Designing an antibody Fv against a STAS-like domain-containing protein

The target was a STAS-like domain-containing protein from Weeksellaceae.

Target sequence: MKINILDIINSNLATNIEDGINVFNAIKEINPDSLILSFEGIKRISTAFLNESIGQYALIYNNVNTNNFVFPEDKPMFKFKVEDIIENALLGDQYDELVDNMIVSL

Starting Fv, with each chain numbered sequentially: VH: EVQLVESGGGLVQPGGSLRLSCAASGFTVRNSEIHWVRQAPGKGLEWVARIRPVSGRTNYADSVKGRFTISADTSKNTAYLQMNSLRAEDTAVYYCARSPLRGVPFTMDYWGQGTLVTVSS VL: DIQMTQSPSSLSASVGDRVTITCRASQDVVSDLAWYQQKPGKAPKLLIYSASTLQSGVPSRFSGSGSGTDFTLTISSLQPEDFATYYCQQYDGFPWTFGQGTKVEIK

Computed backbone of the complex, before any changes:
């Protein structure tokens, strides 16, 4: 199932927490093997948006990766950031055990 | 408490090599992102390299690519910077720093006190 | 590379003054901007991330604002312990780059 972020947030700026939550809600019920998440048409992303969308999704599913994701050819940093966010989420429980109090994104 | 302690700095001739160590305590290097940032005497900060030990992903500044290698030994909770083909412009205090995994990656919330590398004939 | 330009390069101010430091990115970095404080002979300390979010344990007299290309660090009432050099850092694009620094001196 292909989900275009542009269509969910009605903006080419993926930069705020609310838009991140909206993307998460759109994908949270889709298995990672079936999801094609597309960044086509997106001009900017922020870490806040990514944490609340893909970061939250990766906390639910332990097999999230970027193989089925679509990134604009002129935005090589998008894939780099998303890979880091996914890896952070998959390691989060172990990191939480080492730190009594963690600051988590909204 | 989170701590980072750099060691291995010193005086070296141009073309020489040094290996810097960054011993971590209070967190697990395996579950983190470690950076090296340098500061030439009287100058500003320059990012050098990073590693994410779980995936083995590394990135380097163009000024050091091909000469420096960042690595980690998770069994010793320690990161390293192998510096080869050293030049005078590599003279700096070298800091290791941690990037938080949650919240805002790519910023450096804990820093060591640095180790001085001097490259001089 | 994204170049970060700070202004001024140095300033002198009195205790209690409001101090403003600016940082300009050579391209849009959205809000992926951090501020660091460095005292002489010490490692840098993270003050602000995401342009305006205060790091835990940092006094509330520090604040950050801006988005896109123009960012500001403000110290609302300068204290003697605020004598330092301040750096901005972008983390939108690789490589991560710092501004050249702003030295704040207490008169």
């Amino acid at each position: 199932m292909k989900i275009n972020i542009l269509d969910i947030i009605n903006s080419n700026l993926a930069t705020n927490i609310e838009d991140g939550i909206n993307v998460f809600n759109a994908i949270k019920e889709i298995n990672p093997d079936s999801l094609i998440l597309s960044f086509e048409g997106i001009k900017r992303i922020s870490t806040a948006f990514l944490n609340e969308s893909i970061g939250q999704y990766a906390l639910i599913y332990n097999n999230v990766n970027t193989n089925n994701f679509v990134f604009p050819e002129d935005k090589p940093m998008f894939k780099f950031k998303v890979e880091d966010i996914i890896e952070n989420a998959l390691l989060g429980d172990q990191y939480d055990e080492l730190v009594d109090n963690m600051i988590v994104s909204l | 408490e989170v701590q980072l302690v750099e060691s291995g700095g010193g005086l070296v001739q141009p073309g020489g090599s040094l290996r810097l160590s960054c011993a971590a305590s209070g967190f697990t290097v395996r579950n983190s992102e470690i950076h090296w940032v340098r500061q030439a005497p009287g100058k500003g900060l320059e990012w050098v390299a990073r590693i994410r030990p779980v995936s083995g992903r590394t990135n380097y500044a163009d000024s050091v690519k091909g000469r420096f290698t960042i690595s980690a030994d998770t069994s010793k909770n320690t990161a390293y910077l192998q510096m080869n083909s050293l030049r005078a412009e590599d003279t700096a205090v070298y800091y290791c720093a941690r990037s938080p995994l949650r919240g805002v990656p790519f910023t450096m919330d804990y820093w060591g006190q640095g180790t001085l590398v001097t490259v001089s004939s | 590379d994204i170049q970060m330009t700070q202004s001024p390069s140095s300033l002198s101010a009195s205790v209690g003054d409001r101090v403003t430091i600016t940082c300009r990115a050579s391209q849009d970095v959205v809000s992926d901007l951090a501020w660091y404080q460095q005292k002489p002979g010490k490692a840098p300390k993270l003050l602000i991330y995401s342009a305006s979010t205060l790091q835990s344990g940092v006094p509330s007299r520090f604040s950050g604002s801006g988005s896109g290309t123009d960012f500001t660090l403000t110290i609302s009432s300068l204290q003697p312990e605020d004598f330092a050099t301040y750096y901005c850092q972008q983390y939108d694009g690789f490589p991560w780059t710092f501004g050249q620094g702003t030295k704040v001196e207490i008169k």

Every structure here, and every effect of a mutation, was computed rather than measured.

1. We began with light-chain Asp32→Glu, in CDR-L1, where the aspartate formed a salt bridge with target Lys81. Binding-wise, the mutant was predicted to be unchanged, so we kept the starting design. The glutamate hydrogen-bonded to target Thr47 instead, while heavy-chain Arg57 gained a salt bridge with target Glu83. These gains and losses may have cancelled.

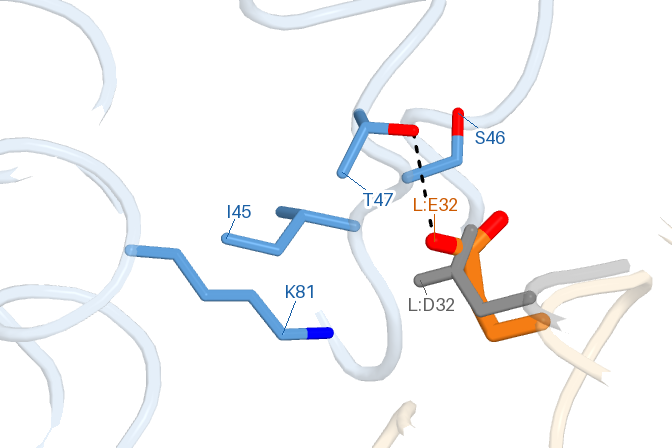
Light-chain Asp32→Glu, with the old side chain gray, the new one orange, and target Ile45, Ser46, Thr47 and Lys81 blue. Only one of the repeated predictions is pictured each time, with dashes for its possible hydrogen bonds; some don't hold up in repeat predictions, and the text doesn't count them.

2. Next came light-chain Val30→Ala, also in CDR-L1. The valine rested against target Thr15 and Arg44. Predicted affinity rose, making this the best design so far. Alanine touched target Thr15 and Ser46, light-chain Asp32 now packed against target Thr47, and heavy-chain Leu101 reached target Leu91. In this background, the smaller side chain may have let the Fv settle differently.

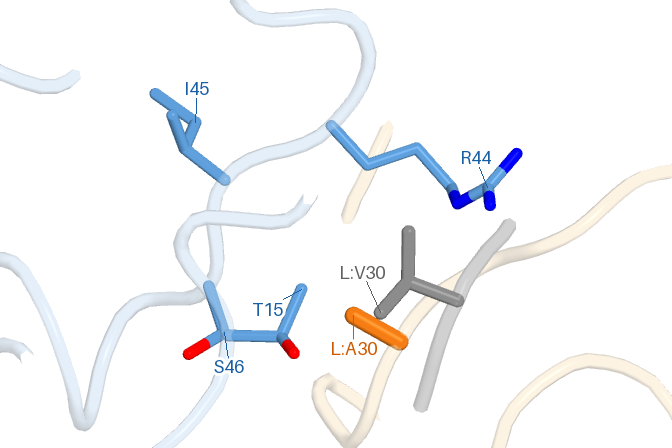
Light-chain Val30→Ala beside target Thr15, Arg44, Ile45 and Ser46.

3. Heavy-chain Phe106→Tyr added a hydroxyl to a CDR-H3 ring that lay against target Asp84. The prediction was that this mutant might well bind more avidly, and we carried it forward. Tyrosine packed against target Phe80 and Asp84, and also hydrogen-bonded to Asp84. It probably suited a spot where an aromatic ring and a carboxylate sit together.

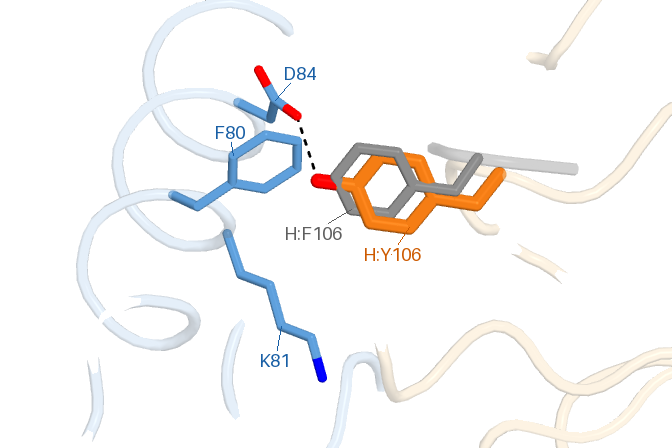
Heavy-chain Phe106→Tyr with target Phe80, Lys81 and Asp84.

4. Heavy-chain Ser32→Arg changed a CDR-H1 residue with no consistent target contact. Modelled engagement improved, and the arginine stayed in. It made no lasting contact either. Elsewhere, heavy-chain Arg57 paired with target Glu83, while heavy-chain Tyr106 and the backbone of light-chain Tyr91 engaged target Lys81. Any benefit was presumably indirect, and the contacts did not reveal how it arose.

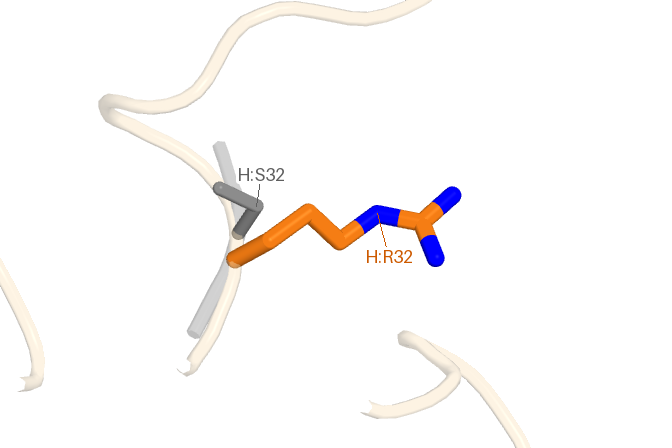
Heavy-chain Ser32→Arg, with no target residue near enough to draw.

5. Consider heavy-chain Val54→Gly, in CDR-H2, where the valine leaned on target Glu87 and Leu91. The mutation worsened predicted binding, and we set it aside. Glycine only grazed Glu87. Heavy-chain Leu101 picked up target Tyr95, but heavy-chain Arg52 lost its hydrogen bond to the backbone of target Asp84. Removing the side chain likely cost hydrophobic packing and loosened the loop.

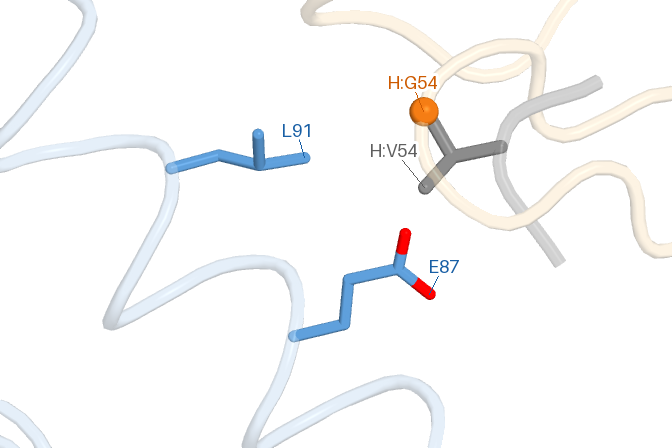
Heavy-chain Val54→Gly next to target Glu87 and Leu91.

6. Heavy-chain Arg50→Lys kept a positive charge in CDR-H2, where the arginine packed against target Phe80 and formed a salt bridge with target Asp84. In binding terms, the computed result was about the same, so arginine remained. Lysine merely brushed Phe80 and made no salt bridge. Perhaps that mattered little because other heavy-chain residues already engaged Asp84.

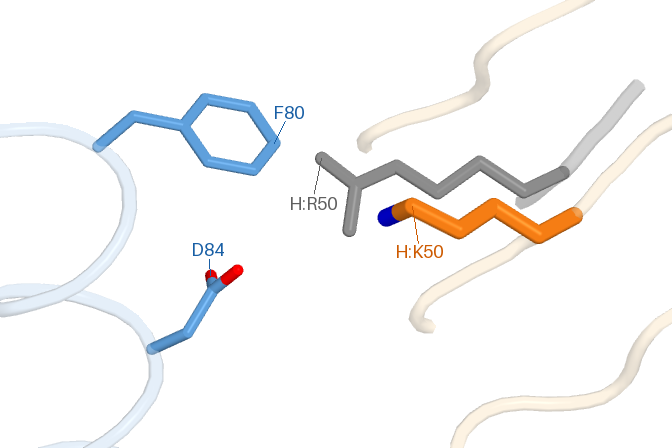
Heavy-chain Arg50→Lys near target Phe80 and Asp84.

7. Light-chain Asp92→Leu replaced a CDR-L3 residue that formed salt bridges with target Arg44 and Lys81, and hydrogen-bonded to Lys81 through its backbone. Predicted affinity stood level with the best design so far, which we retained. Leucine kept the backbone bond and packed against target Arg44 and Ser46, though heavy-chain Arg50, Arg52 and Ser55 lost contacts. The new packing may have made up for the missing charge.

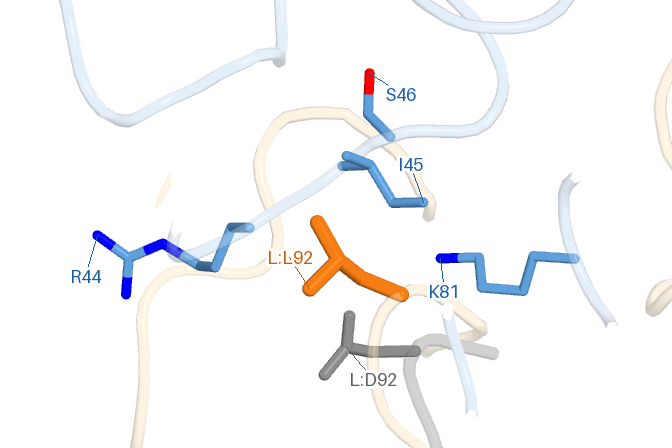
Light-chain Asp92→Leu among target Arg44, Ile45, Ser46 and Lys81.

8. Also in CDR-L3, light-chain Phe94→Leu altered a residue lying against target Met77 and Phe80. This mutant was expected to hold the target more tightly, and it became the best design so far. Leucine packed against Phe80 alone. A shorter contact list did not explain the gain, but a somewhat smaller hydrophobic side chain may have fitted this patch more comfortably.

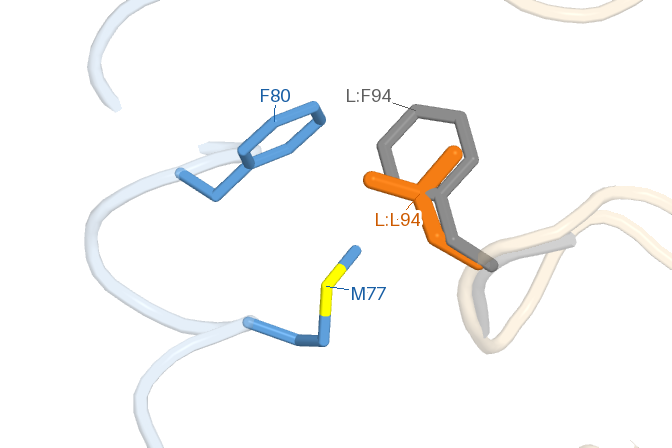
Light-chain Phe94→Leu with target Met77 and Phe80.

9. Light-chain Leu94→Ala then shortened the side chain that was resting on target Phe80. Predicted engagement fell sharply, and we kept leucine. Alanine scarcely reached target Met77 and no longer packed against Phe80. Light-chain Trp96 also lost Met77, and light-chain Tyr91 lost its backbone bond to target Lys81. The position seemed to need enough hydrophobic bulk to cover the patch, with leucine the best fit of those tried.

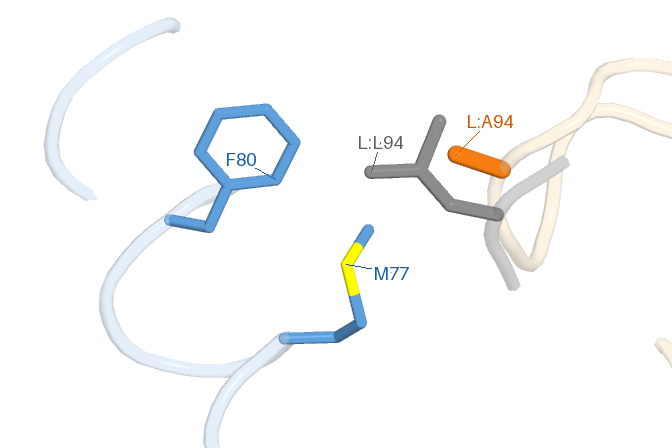
Light-chain Leu94→Ala with target Met77 and Phe80.

10. Now take light-chain Tyr91→Arg, in CDR-L3, where the tyrosine's backbone hydrogen-bonded to target Lys81. Modelled binding became far worse, and the mutation was dropped. Arginine packed against and hydrogen-bonded to target Thr47, but the Lys81 bond vanished. Heavy-chain Leu101 lost packing on target Asn88, as did light-chain Trp96 on target Met77. The tyrosine ring may have been holding the surrounding loops in place.

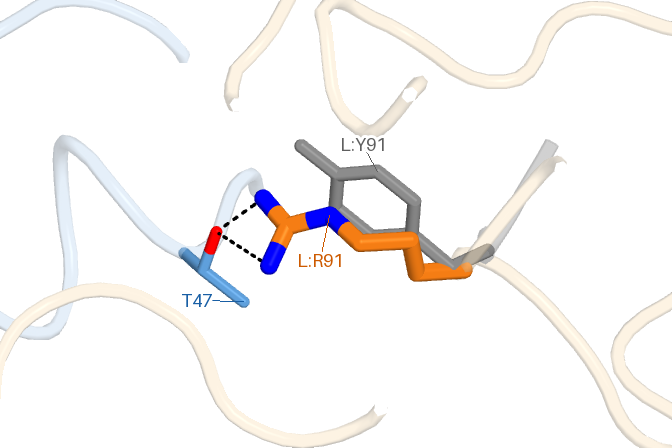
Light-chain Tyr91→Arg beside target Thr47.

11. With heavy-chain Tyr106→Lys we returned to CDR-H3, where tyrosine packed against target Phe80, Lys81 and Asp84 and hydrogen-bonded to Asp84. For binding, the mutant was predicted to be severely impaired, so tyrosine stayed. Lysine formed a salt bridge with Asp84 but gave up the ring's packing. Heavy-chain Leu101 also lost packing on target Asn88 and Leu91. The charge pair and some polar gains elsewhere apparently could not replace an aromatic surface.

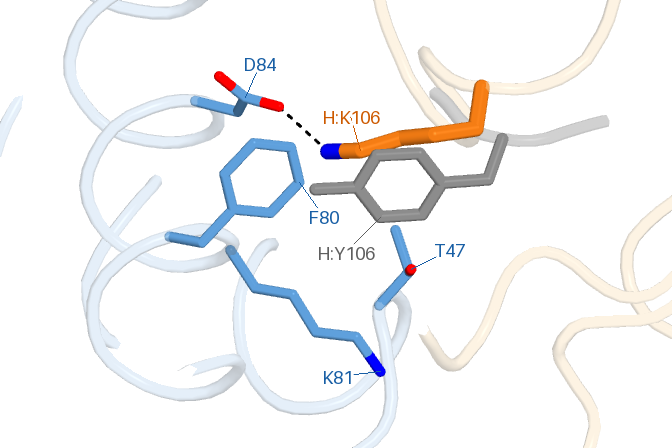
Heavy-chain Tyr106→Lys with target Thr47, Phe80, Lys81 and Asp84.

12. Heavy-chain Arg57→Ser removed a CDR-H2 side chain that formed salt bridges with target Glu83 and Asp84 and hydrogen-bonded to the backbone of target Phe80. Computed affinity stood about level with the best design so far, and we left arginine in place. Serine made no regular contact. The arginine's interactions may have been worth little, since charged groups give up favorable hydration when they pair.

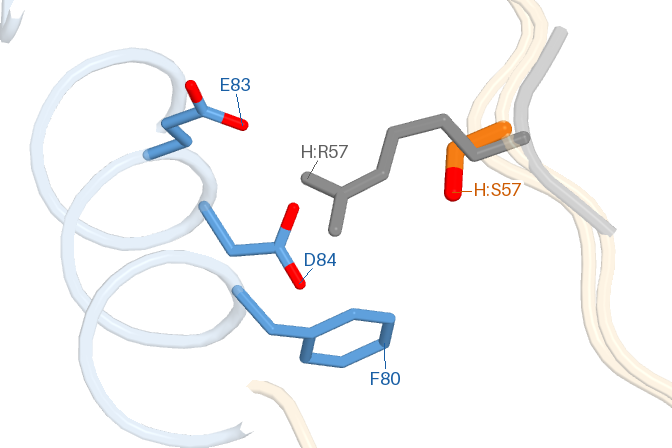
Heavy-chain Arg57→Ser near target Phe80, Glu83 and Asp84.

13. Light-chain Ala30→Val restored the original CDR-L1 residue. By now the alanine only skimmed target Thr15, Arg44, Ile45 and Ser46. The mutant was expected to bind much as before, and alanine was retained. Valine packed against Thr15, Arg44 and Ser46, and heavy-chain Asn31 touched target Leu91. Alanine's earlier advantage may therefore have depended on the rest of the sequence.

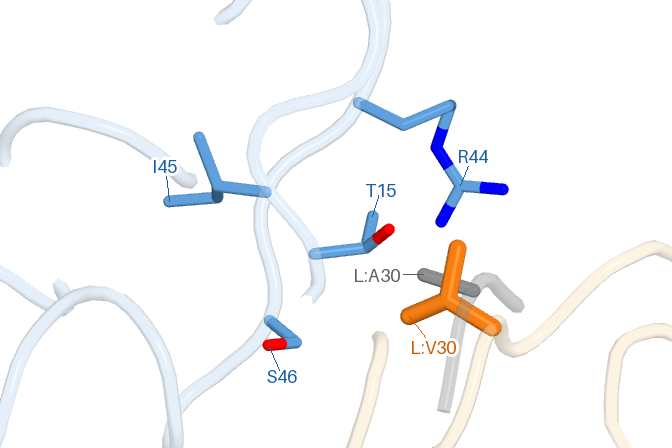
Light-chain Ala30→Val beside target Thr15, Arg44, Ile45 and Ser46.

14. Heavy-chain Glu33→Val took away a CDR-H1 negative charge that sat close to the like charge of target Asp84. Modelled engagement was reduced, so we kept glutamate. Valine found no stable target contact, while heavy-chain Arg50, Ser55 and Leu101 lost contacts with target Phe80, Glu87 and Asn88, respectively. Despite the apparent repulsion, the glutamate may have helped to position the arginines of CDR-H2.

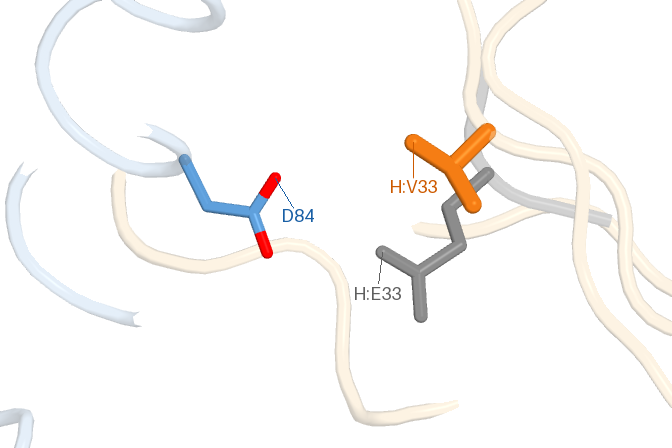
Heavy-chain Glu33→Val near target Asp84.

15. Consider light-chain Tyr91→Glu, which put an acid at the CDR-L3 position whose backbone bonded to target Lys81. It weakened predicted binding and was not kept. Glutamate made only a glancing contact with Lys81. Heavy-chain Ser55 gained a hydrogen bond to target Glu87, but heavy-chain Arg57 lost its pairing with target Glu83. Either charge at position 91 had now cost the backbone bond, suggesting a structural role for the tyrosine.

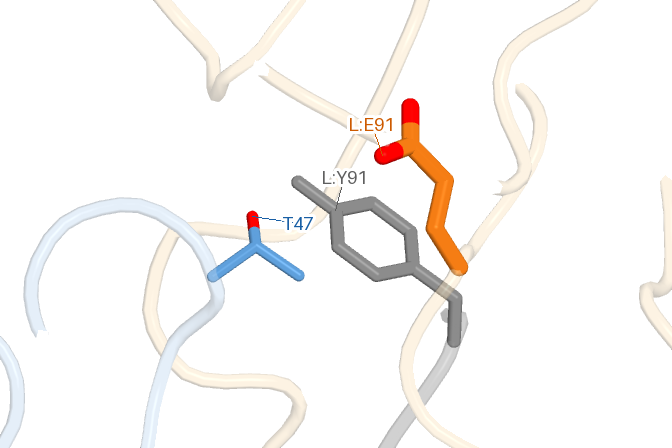
Light-chain Tyr91→Glu beside target Thr47.

16. Heavy-chain Arg57→Leu put a hydrophobic residue where the CDR-H2 arginine engaged target Glu83, Asp84 and the Phe80 backbone. Binding-wise, the prediction was essentially unchanged, and arginine again remained. Leucine made only faint contact with Asp84. Together with the serine result, this suggested that the position tolerated quite different side chains.

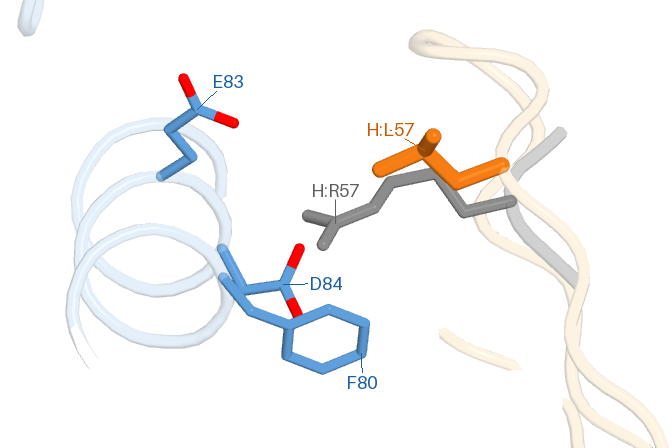
Heavy-chain Arg57→Leu near target Phe80, Glu83 and Asp84.

The best design overall was mutant 8, combining light-chain Val30→Ala and Phe94→Leu with heavy-chain Ser32→Arg and Phe106→Tyr. It was predicted to bind far better than the starting design, with a confidently modelled interface.

Final sequence: VH: EVQLVESGGGLVQPGGSLRLSCAASGFTVRNREIHWVRQAPGKGLEWVARIRPVSGRTNYADSVKGRFTISADTSKNTAYLQMNSLRAEDTAVYYCARSPLRGVPYTMDYWGQGTLVTVSS VL: DIQMTQSPSSLSASVGDRVTITCRASQDVASDLAWYQQKPGKAPKLLIYSASTLQSGVPSRFSGSGSGTDFTLTISSLQPEDFATYYCQQYDGLPWTFGQGTKVEIK

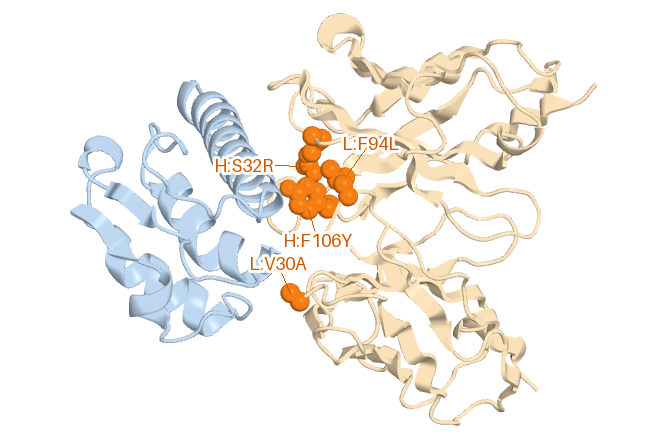
The final complex, with the target pale blue, the binder pale orange, and side chains that differ from the start shown as orange spheres.

So what did this target want? Above all, the predictions favored well-fitted packing around its helical stretch from Met77 to Leu91. That meant an aromatic ring at heavy-chain 106, preferably tyrosine to hydrogen-bond with target Asp84, leucine at light-chain 94 against target Phe80, and valine at heavy-chain 54 against target Leu91. They also favored light-chain Tyr91 and heavy-chain Glu33 and Arg32, probably for indirect reasons. Alanine at light-chain 30 helped only in the earlier background.

Other contacts in the final model went untested. Heavy-chain Arg52 engaged target Asp84, Glu87 and Asn88, heavy-chain residues 101 to 105 spanned target Thr47, Asn51, Asn88 and Asp96, and light-chain Asp28 paired with target Arg44.

Several salt bridges proved dispensable in the models, since heavy-chain 50 and 57 and light-chain 32 and 92 each tolerated substitution. The predictions argued against shrinking heavy-chain 54 to glycine or light-chain 94 to alanine, replacing heavy-chain Tyr106 or light-chain Tyr91 with a charged residue, and removing heavy-chain Glu33 merely because it looked repulsive.